The starting design is a 71-residue minibinder with two helices, set against a bacterial NodB homology domain-containing protein.

Target: MLLSACYSGLVALGVPSLVRRLRAAGVLLCYHNVLPPRNATAAGDAGVHMPFERFAQQVHWLARRYAVVALREFVERLRAGRSLRGVAALTFDDGYDGVFQHAWPLLSKVGLPATVFVVAERPERRDAFWWDHPDLADNAPPAGRERWLTELKGDAERIVSTLSPTSSVRLPASHRPAGWDAIAAAAAAGLEVGVHSGTHRTLTELDDTELEREIVASREVIRARAGVSPTFFAYPYGVWNARVRAAVRAAGYRGAVTLDYGLVGPQADPWALHRVNVPASIPAPAFQVWVAGLHPRRGRAR

Starting binder: SIEEKLIEAFDKLLEEADKIDELYEDILKGKDNKDSEDYKKKVKKFEKEIKKARDVMEQARELLKEYLKRK

Predicted structure:
């Protein structure tokens, strides 16, 4: 395809390195899951379960070219007006067990920090996330997904109930939420833990009472069960508005991350920080181009 | 500046390449109905986007040459 050729050509010409030097901005990467070494089962949403070897190649590539810092340090530099040029932070959404079993051990071994955003009500039962349900087609029409996120409020029980009356889904442990013991152990070892709501519902669809539970009560659950005081929030599905942002700020979070594509410049809103989403199938040239701040649909999160 | 123009050209090139790829896939889906006005309209738009992409690529190449010459 022509786009793939453009990525490869730009990399061959050194464009990502050029753009990285020209931009006074940092990058927040958004990952979801990382699979076990040497061949993971093809299960769940193919877009979120990254092969270990690809993740490792990306980590080593970043370590040679960026100052990789914790999200706390990244936001501190932003708030202090310090330069974010060549600075990156690694973030993981949802709290997948594969992150705790495979991604974090690699990062810890090479001395790199990271942040995982946990959905507070998932570690207790570790039920699969609805988007990993085998009855969902990987290519479900965008209109159907949008109705699930709005009309059904992104609610896992409501969405799954629209499928056949199916039994529990058996996925490998790495494809399911991590348990609290794994989360607490990683946190004690230095992994930063953030809040990804309580139930992963679409926050803009919730009333104020429900919203408070997803933002404030969820934080307290994570504090109690992981032994940390989380200071960052990630909006479920990347869906937010001014009311939701105000609630997150009022709850005392020091910042929040989105899925709006972009780098983080000096004028960034700490409660709506752009990220570069890293799909599981991303080719290396595309990864290098996107992380540098170039994207075919810049400013279009949909 | 030449640097800002160069970055803008790269962004535009990626945008045009994505549009062309999407149109190409749409044209392939409709090739069994080549006489339809919808199919013909898609082919015309595809050709127009190819021309735009060529122009952007030429501009990016000239800007890159000028940038490297100054280095």
């Amino acid at each position: 395809m022509l786009l793939s050729a453009c990525y490869s050509g730009l990399v061959a010409l050194g464009v990502p390195s050029l753009v990285r030097r020209l931009r006074a901005a940092g990058v927040l990467l958004c990952y979801h899951n990382v699979l076990p070494p040497r061949n993971a089962t093809a299960a769940g949403d193919a877009g979120v379960h990254m092969p270990f070897e690809r993740f490792a190649q990306q980590v080593h590539w970043l370590a040679r070219r960026y100052a990789v810092v914790a999200l706390r340090e990244f936001v501190e530099r932003l708030r202090a007006g310090r330069s974010l040029r060549g600075v990156a932070a690694l973030t993981f959404d949802d709290g997948y067990d594969g992150v705790f079993q495979h991604a974090w051990p690699l990062l810890s071994k090479v001395g790199l920090p990271a942040t995982v955003f946990v959905v507070a009500e998932r570690p207790e039962r570790r039920d699969a996330f609805w988007w990993d349900h085998p009855d969902l087609a990987d290519n479900a029409p965008p209109a159907g997904r949008e109705r699930w996120l709005t009309e059904l409020k992104g609610d896992a029980e409501r969405i799954v109930s629209t499928l056949s009356p199916t039994s529990s889904v058996r996925l490998p442990a790495s494809h399911r939420p991590a348990g609290w013991d794994a989360i607490a152990a990683a946190a004690a070892a230095g992994l930063e833990v953030g809040v990804h709501s309580g139930t992963h519902r679409t926050l803009t669809e919730l009333d104020d009472t429900e919203l408070e539970r997803e933002i404030v009560a969820s934080r307290e659950v994570i504090r109690a069960r992981a032994g940390v005081s989380p200071t960052f929030f990630a909006y479920p599905y990347g869906v937010w508005n001014a009311r939701v942002r105000a609630a997150v700020r009022a709850a005392g979070y020091r910042g929040a991350v989105t899925l709006d594509y972009g780098l983080v410049g000096p004028q960034a809103d700490p409660w709506a920080l752009h990220r570069v989403n890293v799909p599981a199938s991303i080719p290396a040239p595309a990864f290098q181009v996107w992380v540098a701040g170039l994207h075919p649909r810049r400013g279009r999160a949909r | 500046s030449i640097e800002e123009k160069l970055i803008e050209a790269f962004d535009k090139l990626l945008e045009e390449a994505d549009k062309i790829d999407e149109l190409y896939e749409d044209i392939l889906k409709g090739k069994d109905n080549k006489d339809s006005e919808d199919y013909k309209k898609k082919v015309k738009k595809f050709e127009k986007e190819i021309k735009k992409a060529r122009d952007v690529m030429e501009q990016a190449r000239e800007l890159l040459k000028e940038y490297l010459k100054r280095k």

Every structure and outcome here is a computational prediction, untested by experiment.

The binder's first helix makes most of the contacts. Its I7, F10, L13, L14 and A17 lie along a hydrophobic surface that includes target L2, L3, C6, L10, V19, L22 and L294. Binder D11 forms salt bridges with target R23 and R298, D18 pairs with target R297, and D21 hydrogen bonds to the backbone of target L2 and L3. From the second helix, Y67 rests on target L18. Each variant is made from, and compared with, the best design so far, called the parent sequence. All substitutions are in the binder.

What does E3V+L13P do to the starting design? Predicted affinity falls sharply. Valine still meets target L22, but proline gives up the contact L13 had with target C6, and binder I7 slips off target L22. Proline lacks a backbone NH and may distort the helix here, though the two substitutions cannot be judged separately.

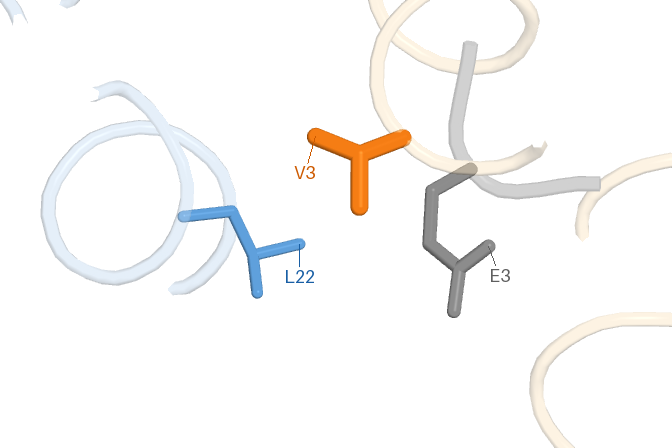
E3V beside target L22, with the old side chain in gray, the new one in orange and target residues in blue. Each close-up shows one of several predicted models, with close polar atoms joined by dashes; only those that persist from model to model count as bonds in the text.

How does D18S+K71I compare? It lowers predicted affinity. D18 lies against target L3 and P296 while pairing with R297, whereas the smaller, neutral serine only grazes all three. Position 71, at the binder's tail, has no lasting target contact in either form, so the loss probably comes from position 18.

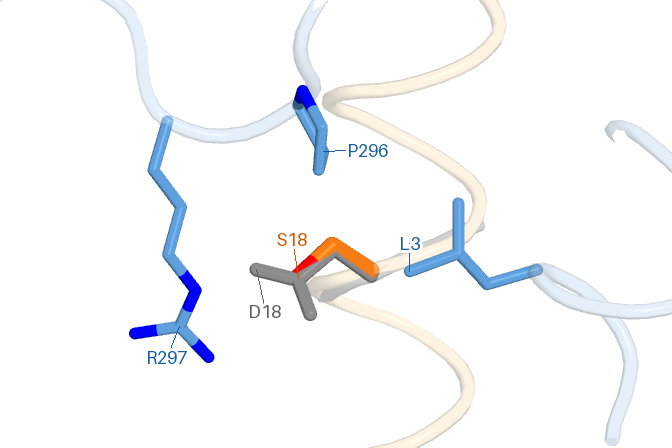
D18S with target L3, P296 and R297.

What follows from I7Y+L64I? Predicted affinity falls. The new tyrosine keeps target V19, reaches L294 and hydrogen bonds to R23, R298 and the G293 backbone, but it leaves L22. Neither residue at binder position 64 holds a target contact. The added bonds do not explain the decline; perhaps they fail to repay the loss of isoleucine's hydrophobic fit.

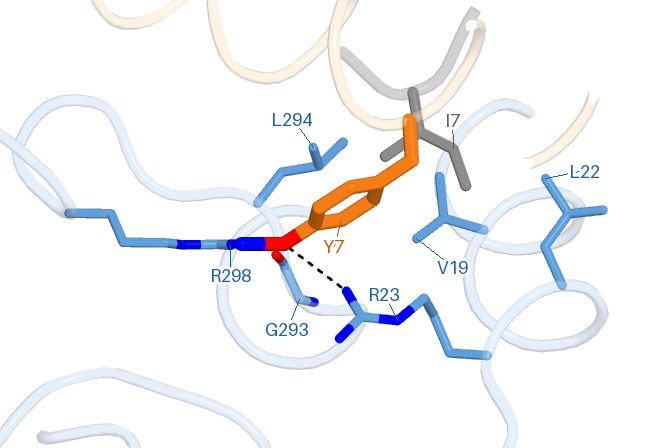
I7Y among target V19, L22, R23, G293, L294 and R298.

And L14A+D18E? The fall in predicted affinity is large, and the binder can no longer be placed reliably. In the parent sequence, L14 sits at the center of the interface among target L3, Y7, L10, L294, H295 and P296. Alanine would likely leave a cavity there, although the longer acid at position 18 may also contribute.

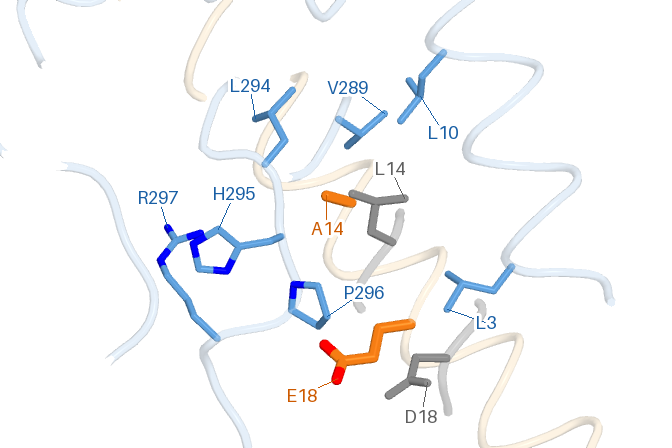
L14A+D18E near target L3, L10, L294, P296 and R297.

Where does E3F+F10T lead? To a steep drop in predicted affinity. Phenylalanine at position 3 spreads over target L18, V19 and L22, while threonine at position 10 keeps target L10 and L294 but loses V15. Binder I7 leaves target L22, and the salt bridges from D11 to target R298 and from D18 to target R297 disappear. Moving bulk from the middle of the interface to its end seems to unsettle the helix.

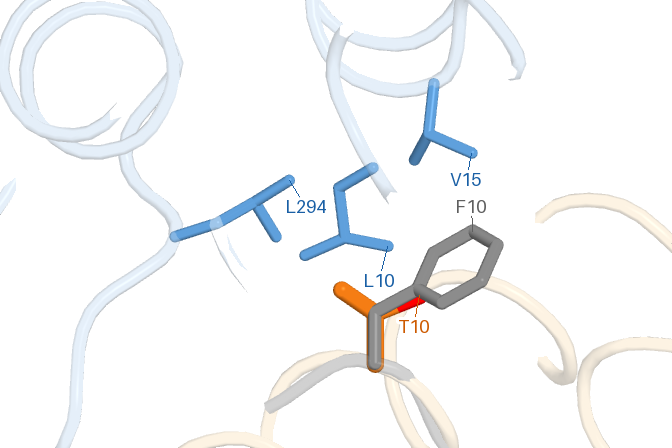
F10T with target L10, V15 and L294.

What happens with E15P+D18N? Predicted affinity holds about level. Proline settles against target P296, which E15 only brushed, and binder F10 trades target L10 for V19. Asparagine loses the salt bridge to target R297 but, being shaped like aspartate, stays against L3 and P296. Fit may therefore matter more than negative charge at position 18, unless the proline's contact offsets the loss.

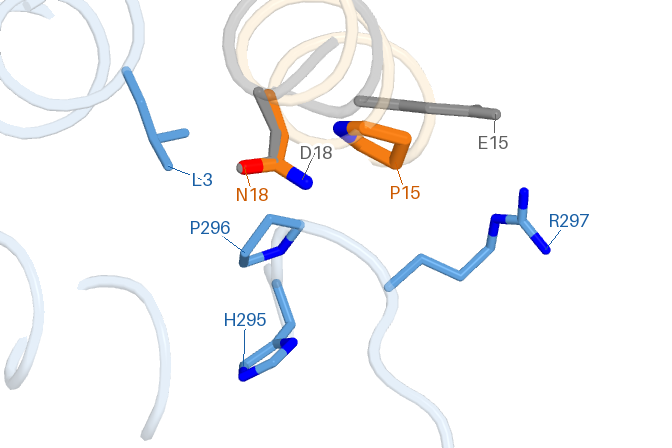
E15P+D18N near target L3, H295, P296 and R297.

How does F10I+L13D fare? Predicted affinity plunges, and no dependable binding arrangement emerges. The parent's F10 covers target L10, V15 and L294, and its L13 touches target C6. Isoleucine offers less surface than the ring, and aspartate brings charge to a nonpolar patch. Either could be responsible.

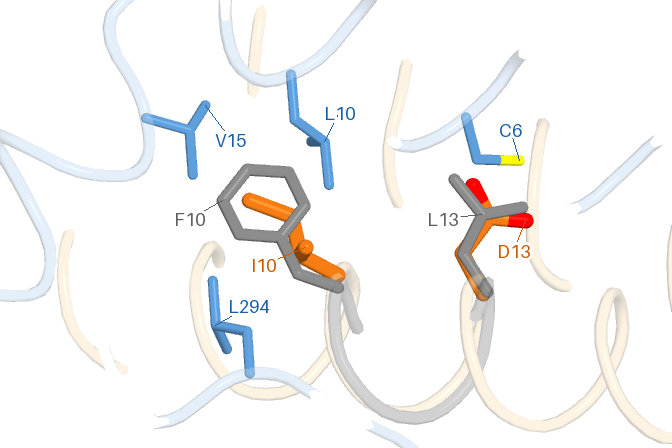
F10I+L13D with target C6, L10, V15 and L294.

What is the effect of E3N+A53F? Predicted affinity rises, and this variant becomes the parent sequence. Asparagine touches target L22 just as glutamate did. On the second helix, phenylalanine reaches target L2 and C6, where alanine made no lasting contact. This added hydrophobic packing is the likelier source of the gain, though neither substitution is tested alone.

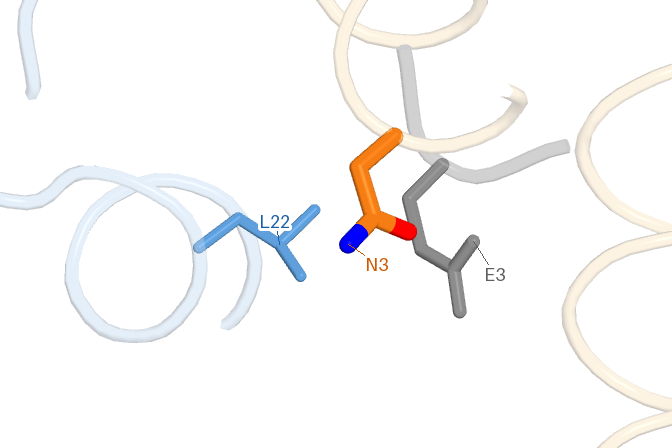
E3N beside target L22.

What about D18K+E22Q? Predicted affinity declines. Lysine still lies on target L3 and P296, but it places a positive charge beside R297. Glutamine removes the salt bridge that binder E22 makes to the same arginine in this parent. Two attractions give way to a likely repulsion, which a new contact between binder E15 and target P296 apparently cannot offset.

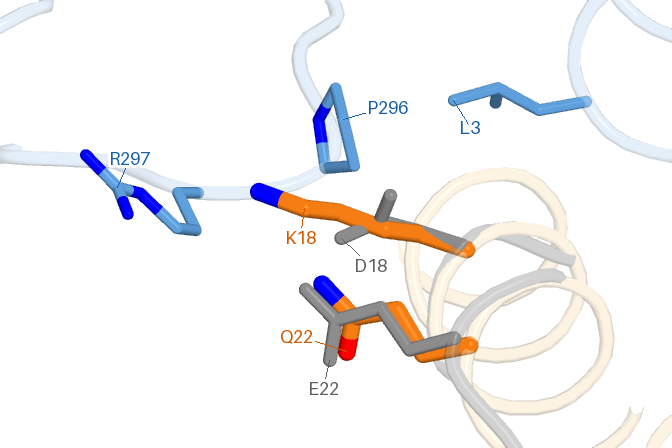
D18K+E22Q with target L3, P296 and R297.

How does N3P+E15D turn out? Predicted affinity goes down. Proline keeps the contact with target L22, while aspartate lies against target R297 and hydrogen bonds to its backbone. The surrounding network rearranges: binder D18 and E22 pair with target R298, D18 lets go of R297, and binder D11 loses its links to target R298 and the H295 backbone. The new pairings may be poorer, or proline may strain the start of the helix.

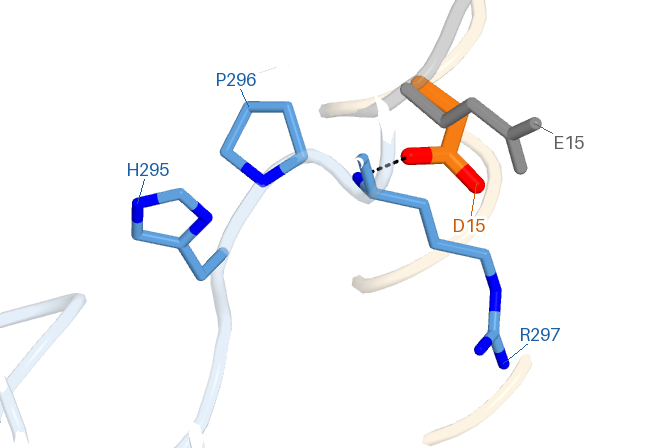
E15D near target H295, P296 and R297.

What comes of D11L+V56I? The variant gains predicted affinity and is the new parent sequence. Leucine gives up aspartate's salt bridge to target R298 and its hydrogen bond to the H295 backbone, and instead lies against L294 and R298. Binder E15 now rests on target P296. Position 56 stays clear of the target, though it could affect the fold. Plausibly, leucine suits this hydrophobic edge because it need not shed tightly held water, while binder E8 and E15 supply charge partners for target R298.

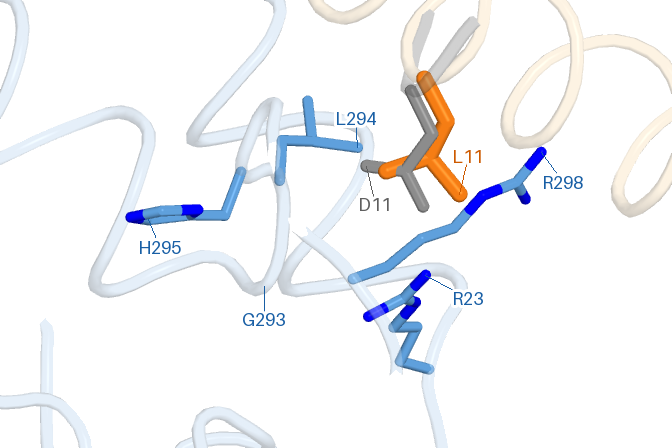
D11L among target R23, G293, L294, H295 and R298.

Does E15S+E22Q change anything? Predicted affinity hardly moves. Serine loses the salt bridge to target R298 and most contact with P296, glutamine only skims R297, and binder K71 comes near the like-charged target R21. The two bridges seem dispensable, perhaps because binder E8 and D18 remain available to those arginines. This also points to D18K as the main cost in D18K+E22Q.

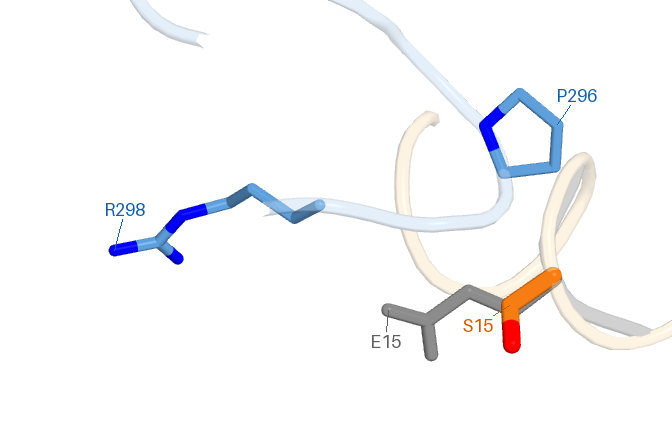
E15S with target P296 and R298.

What does K45E+K48E bring? Essentially the same predicted affinity. Both positions are on the second helix and have no steady contact with the target before or after. Reversing charges away from the interface appears to matter little.

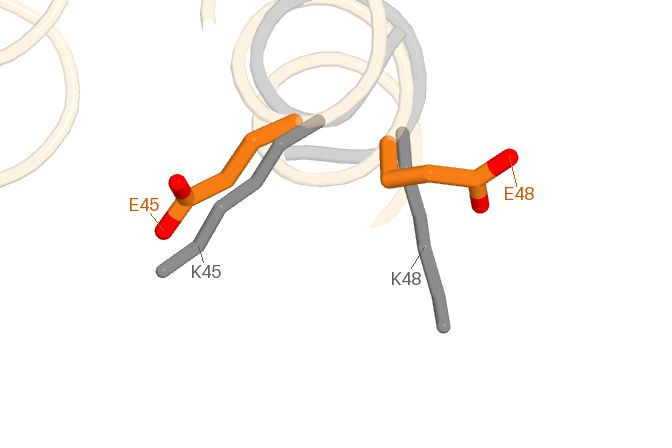
K45E+K48E, with no target residue near enough to be drawn.

And if the pair is L13F+K45E? Predicted affinity is about unchanged. L13 only grazes target C6 in this parent, whereas phenylalanine lies against C6 and L10, and binder A17 also picks up C6. Position 45 remains out of contact. There seems to be room for a larger hydrophobic group at position 13, but little reward for it.

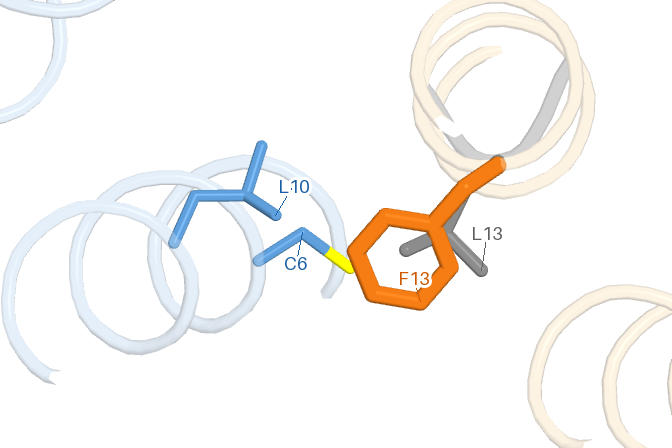
L13F with target C6 and L10.

How does E8L+D21T measure up? Predicted affinity falls a long way. Leucine abandons E8's salt bridge with target R298 and finds no replacement contact. Threonine loses D21's packing on target M1 and its hydrogen bonds to the L2 and L3 backbone, and binder L14 comes off target L3. Aspartate is well suited to the free NH groups at the start of a helix, so D21 may anchor this end, though the loss of E8 could share the blame.

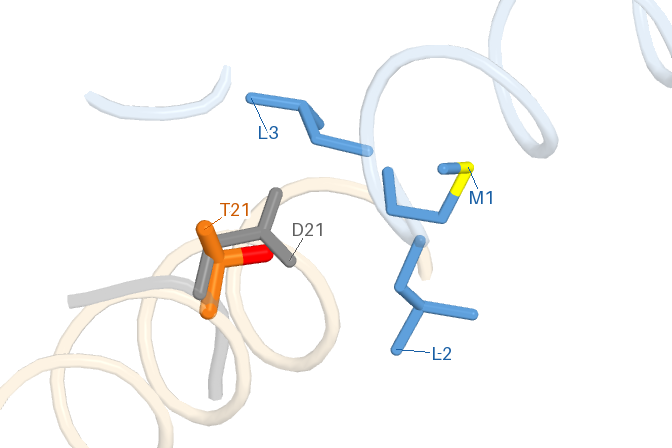
D21T with target M1, L2 and L3.

What results from E15D+A17N? A large loss of predicted affinity, with the binder's position left uncertain. The parent's A17 fits against target L2 and L3, where a larger, polar asparagine would probably be crowded. Position 15 has tolerated proline and serine, which casts suspicion on A17N, but aspartate there also appeared in an earlier decline.

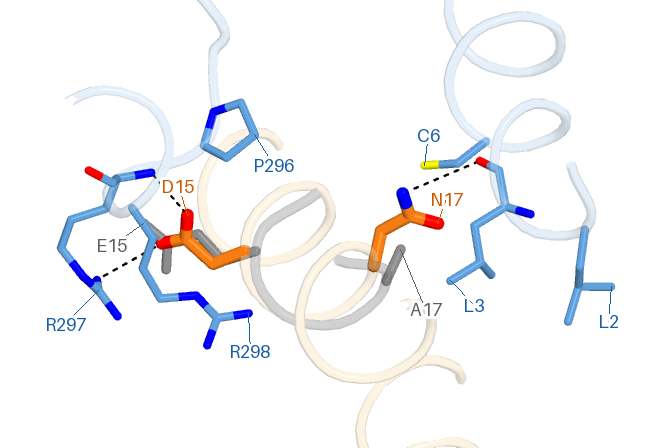
E15D+A17N near target L2, L3, C6, P296, R297 and R298.

What does F53K+L64Q do? Predicted affinity drops heavily. Lysine keeps target L2 but loses C6, and brings charge to the hydrophobic spot the ring covered. Binder position 64 stays marginal, brushing target L18 before and target L13 after. The result fits a useful role for F53, although glutamine may also weaken packing between the binder's helices.

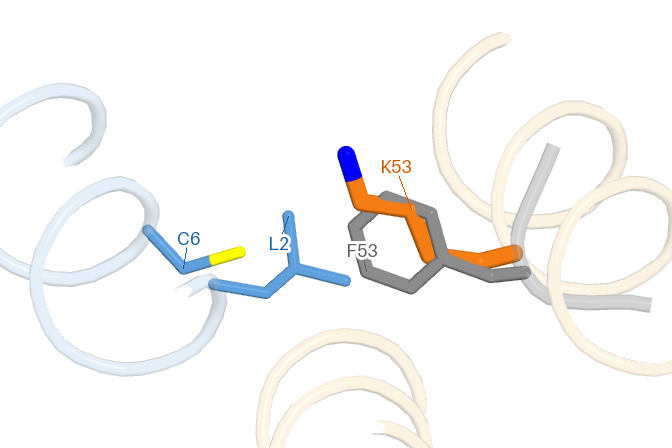
F53K with target L2 and C6.

The best design overall carries E3N+D11L+A53F+V56I. Its predicted affinity is far above that of the start, and its interface is modelled with confidence.

Final binder: SINEKLIEAFLKLLEEADKIDELYEDILKGKDNKDSEDYKKKVKKFEKEIKKFRDIMEQARELLKEYLKRK

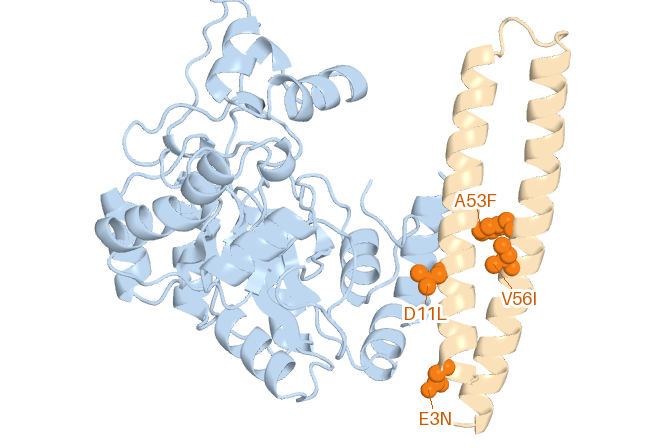
The final complex, with the target in pale blue, the binder in pale orange and the side chains that differ from the start as orange spheres.

For this target, the predictions favor a continuous hydrophobic face on the binder: I7 against target V19 and L22, an aromatic F10 over target L10 and V15, L11 beside target L294, and L14 filling the center. A small A17 and a large F53 cover the region around target L2, while position 13 accepts leucine or phenylalanine. At the polar rim, they favor D21 on the target's L2 and L3 backbone, aspartate or asparagine at position 18, and probably an acid at position 8 for target R298. Binder positions 15, 22, 45 and 48 are more forgiving.

Since substitutions come in pairs, individual roles remain inferences. The predictions argue against shrinking positions 10 or 14, putting charge or polar bulk at 13, 17 or 53, placing proline at 13 or tyrosine at 7, and setting a positive charge next to target R297.